# Substitutions in a minibinder against a CYTH domain

The surface covered by this binder combined a stretch of β-sheet, an adjoining helical region and a short loop, with a mix of hydrophobic and charged side chains. It belonged to a CYTH domain-containing protein from Candidatus Yanofskybacteria, and the 68-residue minibinder met it with a strand, two helices and their neighboring loops.

Target sequence: MKNIEFKVSLGDKIVSPGKLKNLGAVYEGRLTQRDIYFNCKKGRIKLRFLNGKKAELIFYKRADNKKSRVSNYQILEMGLAYARPILSILNQSLGKRATVEKSRELWVYKHTRIHLDRVKKLGNYLELETAIGGISWKNGMAEHLKVKSGLGLNIFKSVSESYEDLIKFLNN

Starting binder: ELRFRIDENEEAREFRETLEEFFRAVRKLNSSDDDDDDDVFSDETKDALIDALEKKPEEKRRRRRRRR

Computed backbone of the complex, before any changes:
């Protein structure tokens, strides 16, 4: 499944629930993610722990672009009992590159996931993910732009770097 | 986005098939016209992952090792 993605830095600011409700977005919950990234020649690979209860091994390719981008993901879901040996094996075979921990609040507008992220050591961010696997590119882009405008995201600094990249920059 | 799932209640051969499908999907997504011969996962890594996942937590070997 392909997504149109966009990220901004909020600094210490938030996007109010009122703005999200006025757009017509629906609150879908909050989760904690701990992502362990491994070295990879091409693309990105990470093991994601969700709410400390399950895990996902994720491979994807990413174009770094401050405007908007499209990504493809391959995801292997599993319980924690299986994730522990996978973590150990991947640490030994690939090597760990970075760890990113965040609390994510999810709102949904039609095909667009709106992520309000508090990222440990980095601050607050907003990510948009508009799924385009079941709709036309043109309709997906129109929805994406409506959400960006409806939430007033133009005043925030767009971010093309991944949280992994930002964490690595911080550690230099 | 393609999703594959290891179900803790499935038999070993079923999750091996799922894991092998995941490996193939990753290799296919990673391939391009400038192909490299290296997979994201070495054969040794794939074997280690398959072996680790075939041993369900509740099925770990009984320590009834017989010494002869």
């Amino acid at each position: 499944m392909k997504n149109i993605e966009f990220k901004v830095s909020l600094g210490d600011k938030i996007v109010s629930p009122g703005k999200l409700k006025n757009l017509g977005a629906v609150y879908e919950g909050r989760l904690t993610q701990r992502d362990i990234y491994f070295n990879c020649k091409k693309g990105r690979i990470k093991l994601r722990f969700l709410n400390g209860k399950k895990a996902e091994l994720i491979f994807y390719k990413r174009a770094d672009n401050k405007k908007s981008r499209v990504s493809n993901y391959q995801i292997l879901e599993m319980g924690l009992a299986y994730a522990r040996p996978i973590l150990s094996i991947l640490n030994q075979s690939l090597g760990k590159r970075a760890t990113v921990e965040k609390s994510r609040e999810l709102w949904v507008y039609k095909h667009t996931r709106i992520h309000l992220d508090r990222v440990k050591k980095l601050g607050n961010y907003l990510e948009l993910e508009t799924a385009i696997g079941g709709i036309s590119w043109k309709n997906g882009m129109a929805e994406h732009l409506k959400v960006k405008s409806g939430l007033g995201l133009n005043i925030f600094k767009s971010v093309s770097e991944s949280y992994e990249d930002l964490i690595k920059f911080l550690n230099n | 986005e393609l999703r594959f799932r290891i179900d803790e209640n499935e038999e070993a051969r079923e999750f091996r098939e799922t894991l092998e499908e995941f490996f193939r999907a990753v290799r296919k997504l990673n391939s391009s016209d400038d192909d490299d011969d290296d997979d994201v996962f070495s054969d040794e890594t794939k074997d280690a992952l398959i072996d680790a996942l075939e041993k369900k937590p509740e099925e770990k070997r009984r320590r009834r090792r017989r010494r002869r």

All structures were predicted, and each substitution's effect was judged from the modelled interface rather than measured. Each design was made from the running best, initially the starting binder.

## R3T

Binder R3, in the strand, formed salt bridges with target E56 and E77 and lay against I75. With threonine there, the design was predicted to bind worse. T3 held no steady contact, the pose shifted, and binder L2 lost its backbone hydrogen bond to target I75. A short, neutral side chain probably could not engage the acidic pair.

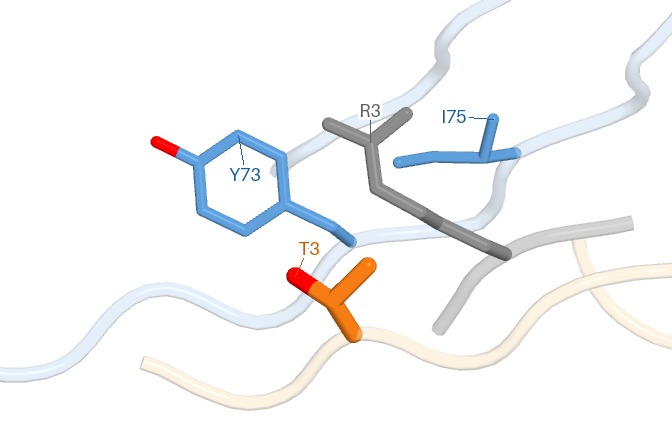
R3T near target Y73 and I75, with the old binder overlaid on the new pose (old side chain gray, new orange, target residues blue). Throughout, dashed lines are the polar contacts of just the one model drawn; the text goes by what most predictions agree on, which may be fewer bonds.

## E8I

In the loop after the strand, binder E8 rested against target Y82. Computed binding went down with isoleucine. I8 found no lasting partner, and binder E1 and P57 also lost contacts, suggesting that hydrophobicity alone could not keep this loop against the tyrosine.

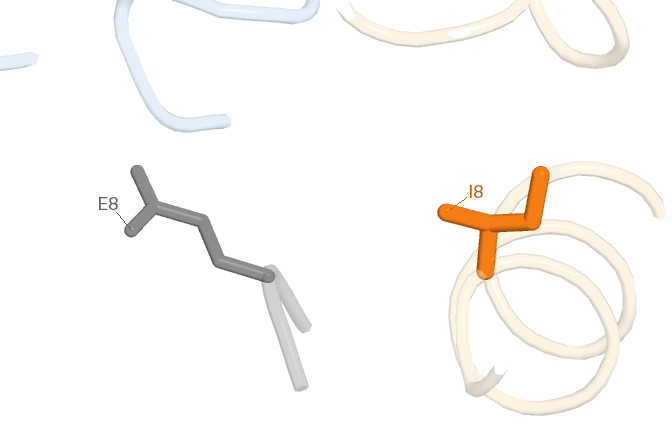
E8I, with the old binder overlaid on the new pose and no target residue near enough to draw.

## L29E

This substitution put a charge at binder L29, which touched target F59 and N72 from the first helix. The design underperformed in silico. E29 kept both neighbors and reached target K61, though without a salt bridge. A carboxylate was likely a poorer partner for the phenyl ring than leucine.

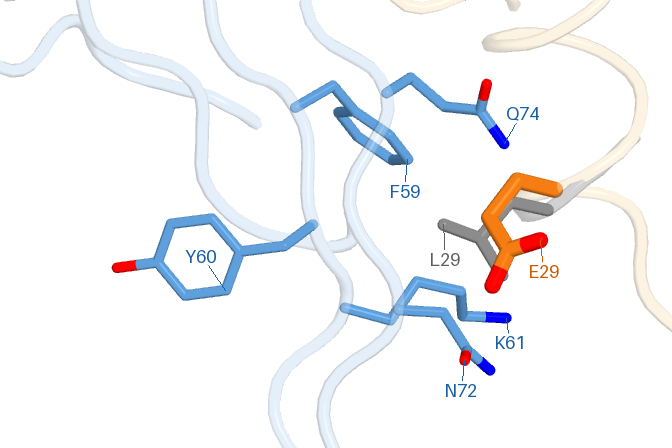
L29E among target F59, K61 and N72.

## N30H

Binder N30, in the same helix, sat against target K42 and F59. Histidine left computed binding about level, and it was not kept. H30 retained both contacts and added a backbone-mediated hydrogen bond to target K61, which apparently offered little net gain.

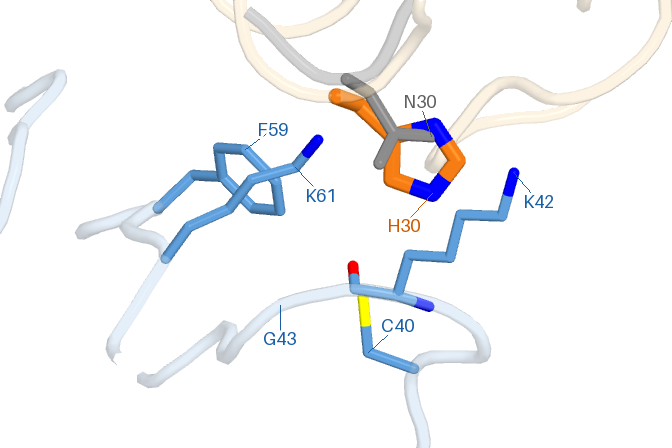
N30H beside target K42, F59 and K61.

## L29I

Isoleucine replaced binder L29, changing the shape presented to target F59 and N72. Computed binding fell. I29 additionally touched target K61 and Q74, but the binder's N-terminus lost contacts, including a backbone hydrogen bond to target Y73. Together with L29E, this suggested that the helical site favored both leucine's shape and its nonpolar character.

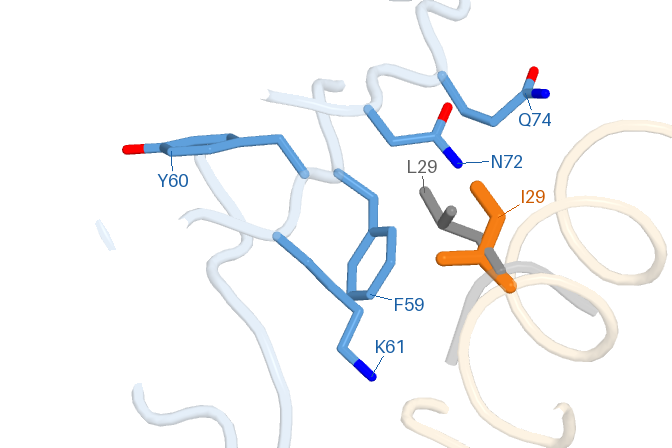
L29I with target F59, K61, N72 and Q74.

## F41M

From the loop between the helices, binder F41 nestled against target I45 and L90. The methionine design was predicted to bind far worse. No reliable pose emerged, so its contacts could not be read. The hydrophobic patch may have needed a broad, rigid ring that a flexible chain could not replace.

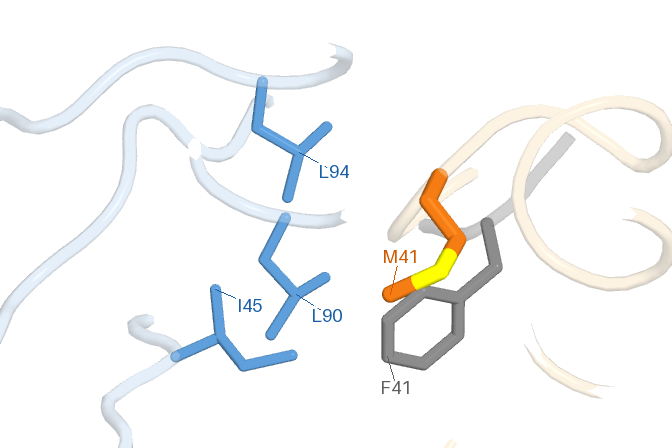
F41M near target I45, L90 and L94.

## A52L

Binder A52, in the second helix, touched target P85. Enlarging it to leucine gave a design that underperformed in silico. L52 still met that proline, but the pose moved, with the first helix gaining contacts and the N-terminus losing some. The extra bulk plausibly pushed the binder out of position.

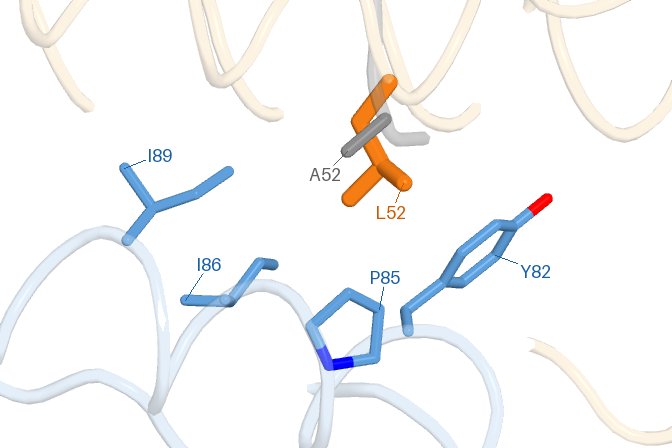
A52L facing target Y82, P85, I86 and I89.

## A48Y

One helical turn earlier, binder A48 lay against target I89. Tyrosine sent computed binding sharply down. The binder could no longer be placed with confidence, perhaps because a large ring did not fit where a methyl group had sat.

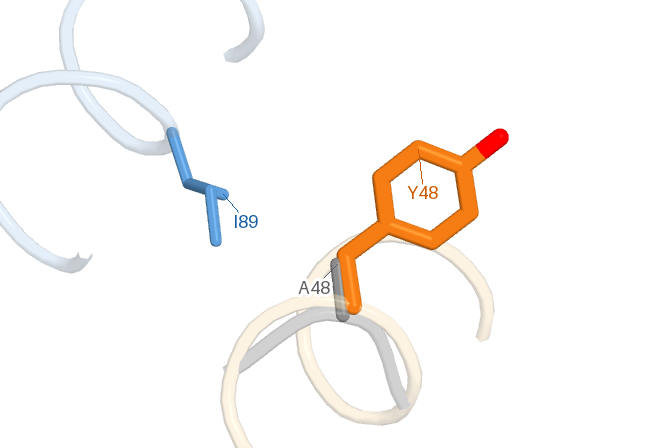
A48Y beside target I89.

## K56Q

Binder K56, in the second helix, only grazed target Y82. With glutamine, the design was predicted to bind about as well as the running best, and lysine stayed. Q56 brushed target A81, Y82 and P85, presumably too lightly to matter.

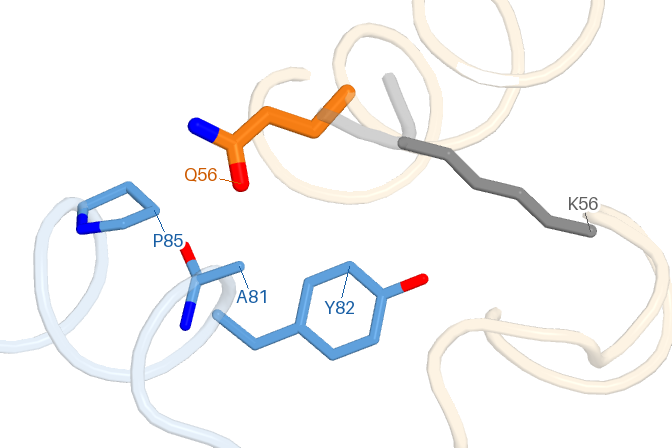
K56Q near target A81, Y82 and P85.

## P57G

Glycine replaced binder P57, which contacted target A81 and Y82 from the second helix. This design outperformed the starting binder in silico and became the running best. G57 hardly reached target Y82, but binder K56 now settled against that ring, and binder R3 added packing against target E77. Proline lacks a backbone NH and distorts helices, so removing it may have let neighboring residues sit better.

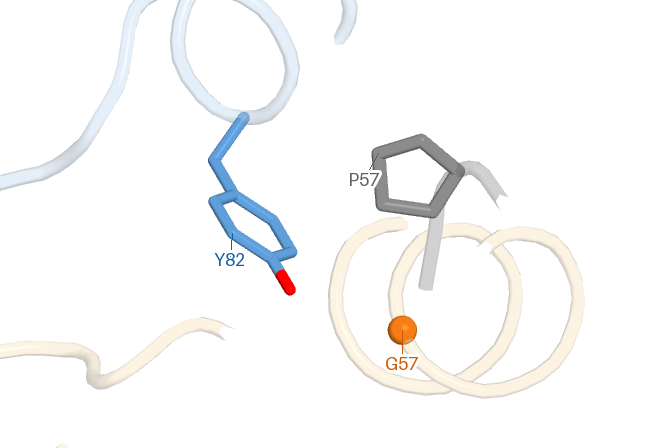
P57G near target Y82, with the old binder overlaid on the new pose.

## K56W

In the new running best, binder K56 leaned on target A81 and Y82. Computed binding dropped when it became tryptophan. W56 touched the same two residues, so the large ring gained no new partner, and the contacts did not explain the loss.

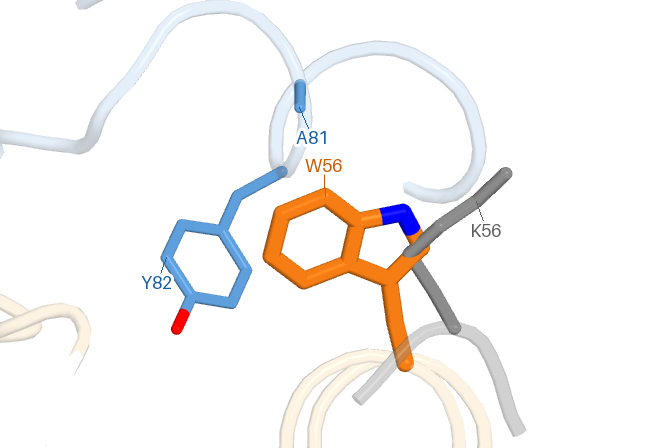
K56W against target A81 and Y82.

## F22I

Binder F22 extended from the first helix across target L57, Q74, I75 and L76. The isoleucine design underperformed by a wide margin in silico. It yielded no trustworthy pose. A smaller, β-branched side chain probably could not cover the stretch of sheet that the flat ring had spanned.

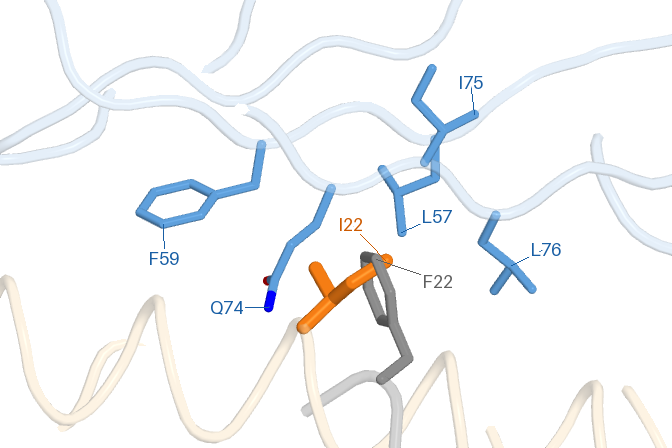
F22I among target L57, F59, Q74, I75 and L76.

## D38Q

Binder D38, in the acidic loop, made a salt bridge with target K42. Swapping in glutamine left computed binding essentially unchanged, and aspartate was retained. Q38 still touched the lysine without the charge pairing, suggesting that this bridge contributed little, as is common when water competes for both charges.

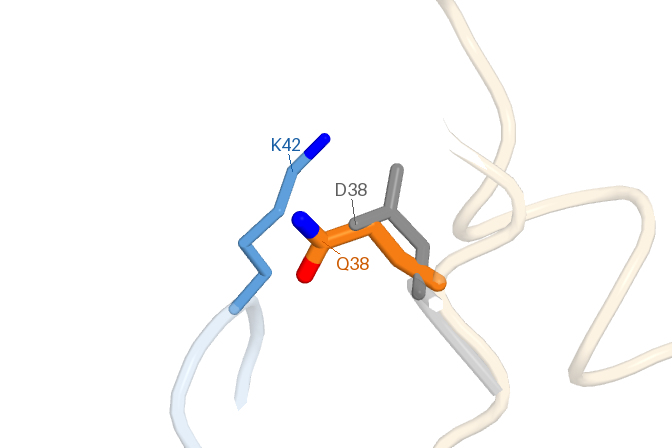
D38Q next to target K42.

## L2A

Just before the strand, binder L2 made backbone hydrogen bonds with target Y73 and I75 and touched Q74. Trimmed to alanine, the design was predicted to bind better, so L2A joined P57G in the running best. A2 kept only the bond to target I75 and now met target M1, while target Y73 lost binder E1 and gained binder L29. The smaller side chain may have eased the fit of the N-terminus.

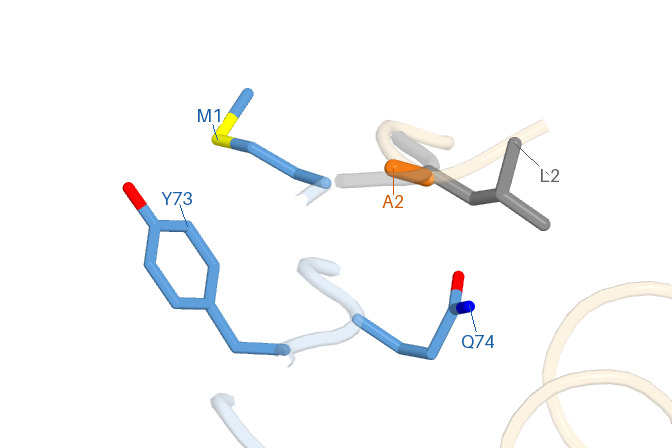
L2A with target M1, Y73 and Q74.

## A25N

Binder A25 faced target Q74 from the first helix, in direct contact. Asparagine lowered computed binding. N25 added a hydrogen bond to that glutamine, but binder L29 lost its contact with target Y73. The new bond probably did not repay the added bulk and asparagine's weaker preference for helices.

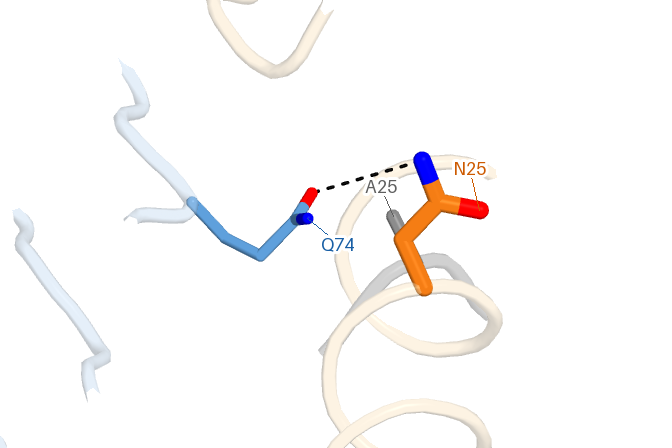
A25N beside target Q74.

## F4S

In the strand, binder F4 paired its backbone with target I75 and E77 and lay against L76. With serine, computed binding went down steeply. S4 had no stable contact, binder A2 lost its backbone bond, and binder R3 lost its bridge to target E56. New contacts from binder F15 did not compensate. The ring likely held the strand where its backbone could pair.

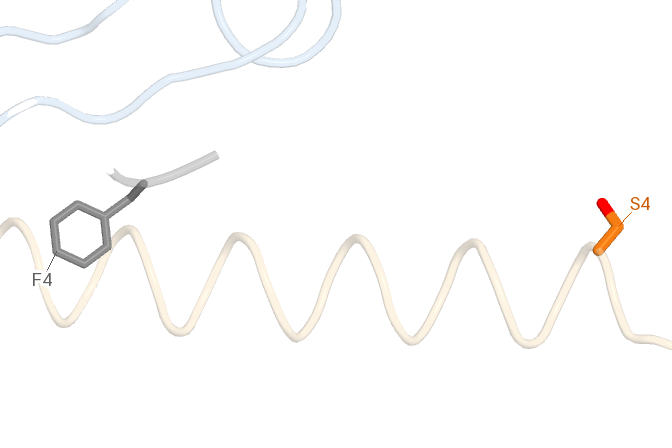
F4S, with the old binder overlaid on the new pose and no target residue within drawing distance.

## R3Y

Tyrosine replaced binder R3, which bridged to target E56 and E77 and rested on I75 and E77. The design was predicted to bind worse than the running best. Y3 touched target M1, I75 and E77 and hydrogen-bonded to E77, but both salt bridges were gone. As with R3T, the missing positive charge was the likely cost.

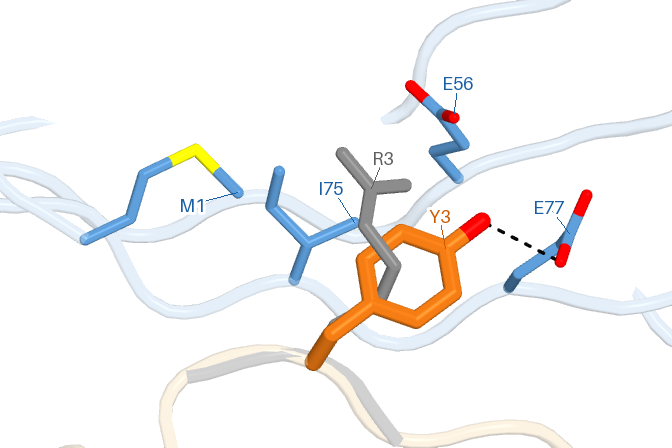
R3Y among target M1, E56, I75 and E77.

## A48I

Binder A48, still against target I89, was changed to isoleucine. The result underperformed in silico. I48 kept the same partner, so the contacts alone gave no reason. Alongside the larger loss with tyrosine, the result suggested limited room between the binder and target helices.

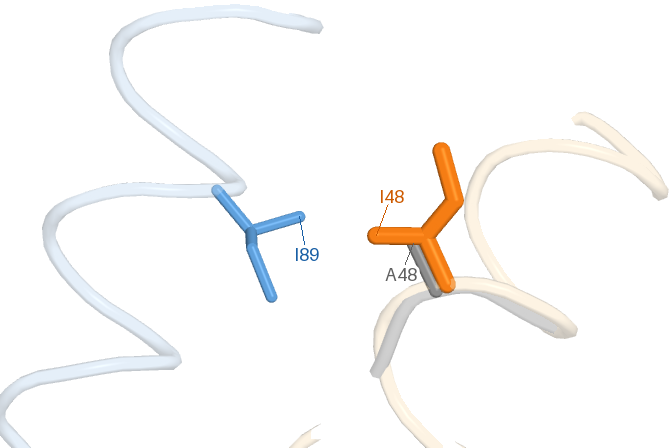
A48I facing target I89.

## G57Q

Binder G57, which only skimmed target Y82, became glutamine. Computed binding went up, making this the running best. Q57 also made just a glancing contact, but binder E8 exchanged its packing against target Y82 for hydrogen bonds, one involving backbone. Glutamine favors helices more than glycine or proline does, so a steadier second helix could explain the gain.

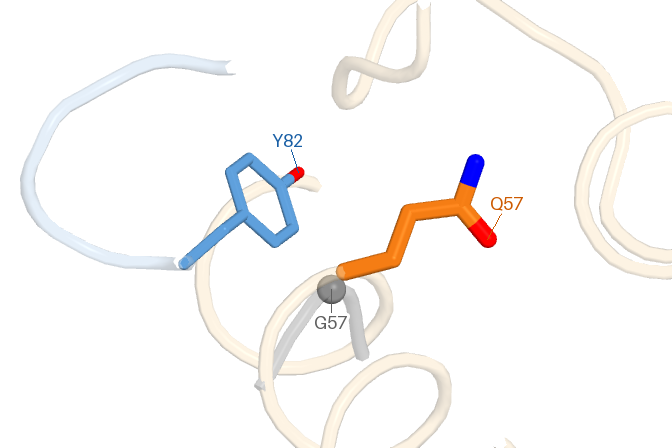
G57Q near target Y82.

## The final design: L2A/P57Q

The best design overall carried L2A/P57Q, with position 57 reached by way of glycine. It was predicted to bind far better than the starting binder, and its interface was modelled with confidence.

Final binder: EARFRIDENEEAREFRETLEEFFRAVRKLNSSDDDDDDDVFSDETKDALIDALEKKQEEKRRRRRRRR

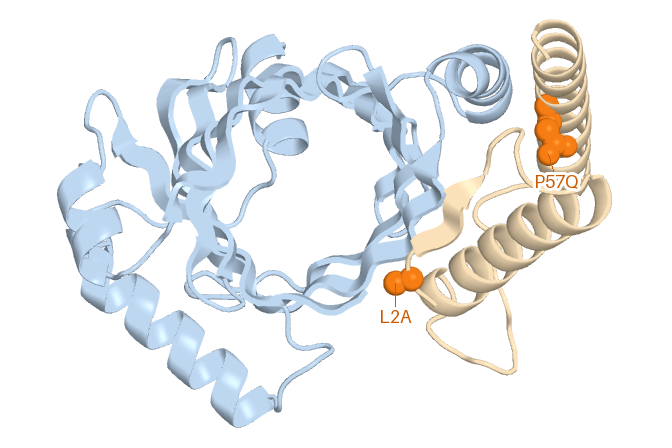
The final complex, with the target pale blue, the binder pale orange and the side chains of L2A/P57Q as orange spheres.

## What this target wanted from a binder

The predictions favored a binder strand paired with the backbone of target I75 and E77, with arginine at binder position 3 to meet target E56 and E77. Three binder phenylalanines appeared to carry the interface: F4 on target L76, F22 across target L57 and Q74 to L76, and F41 against target I45 and L90. The one replacement tried at each caused a large loss in computed binding.

Around those anchors, the predictions favored alanine at binder positions 2, 25, 48 and 52, leucine at 29, glutamate over isoleucine at 8, and helix-friendly glutamine at 57. Histidine at 30 and glutamine at 38 or 56 were tolerated without benefit. The things to avoid, on this computed evidence, were shrinking the aromatic anchors, removing the charge at 3, enlarging the close-fitting alanines, placing tryptophan at 56 and leaving proline at 57.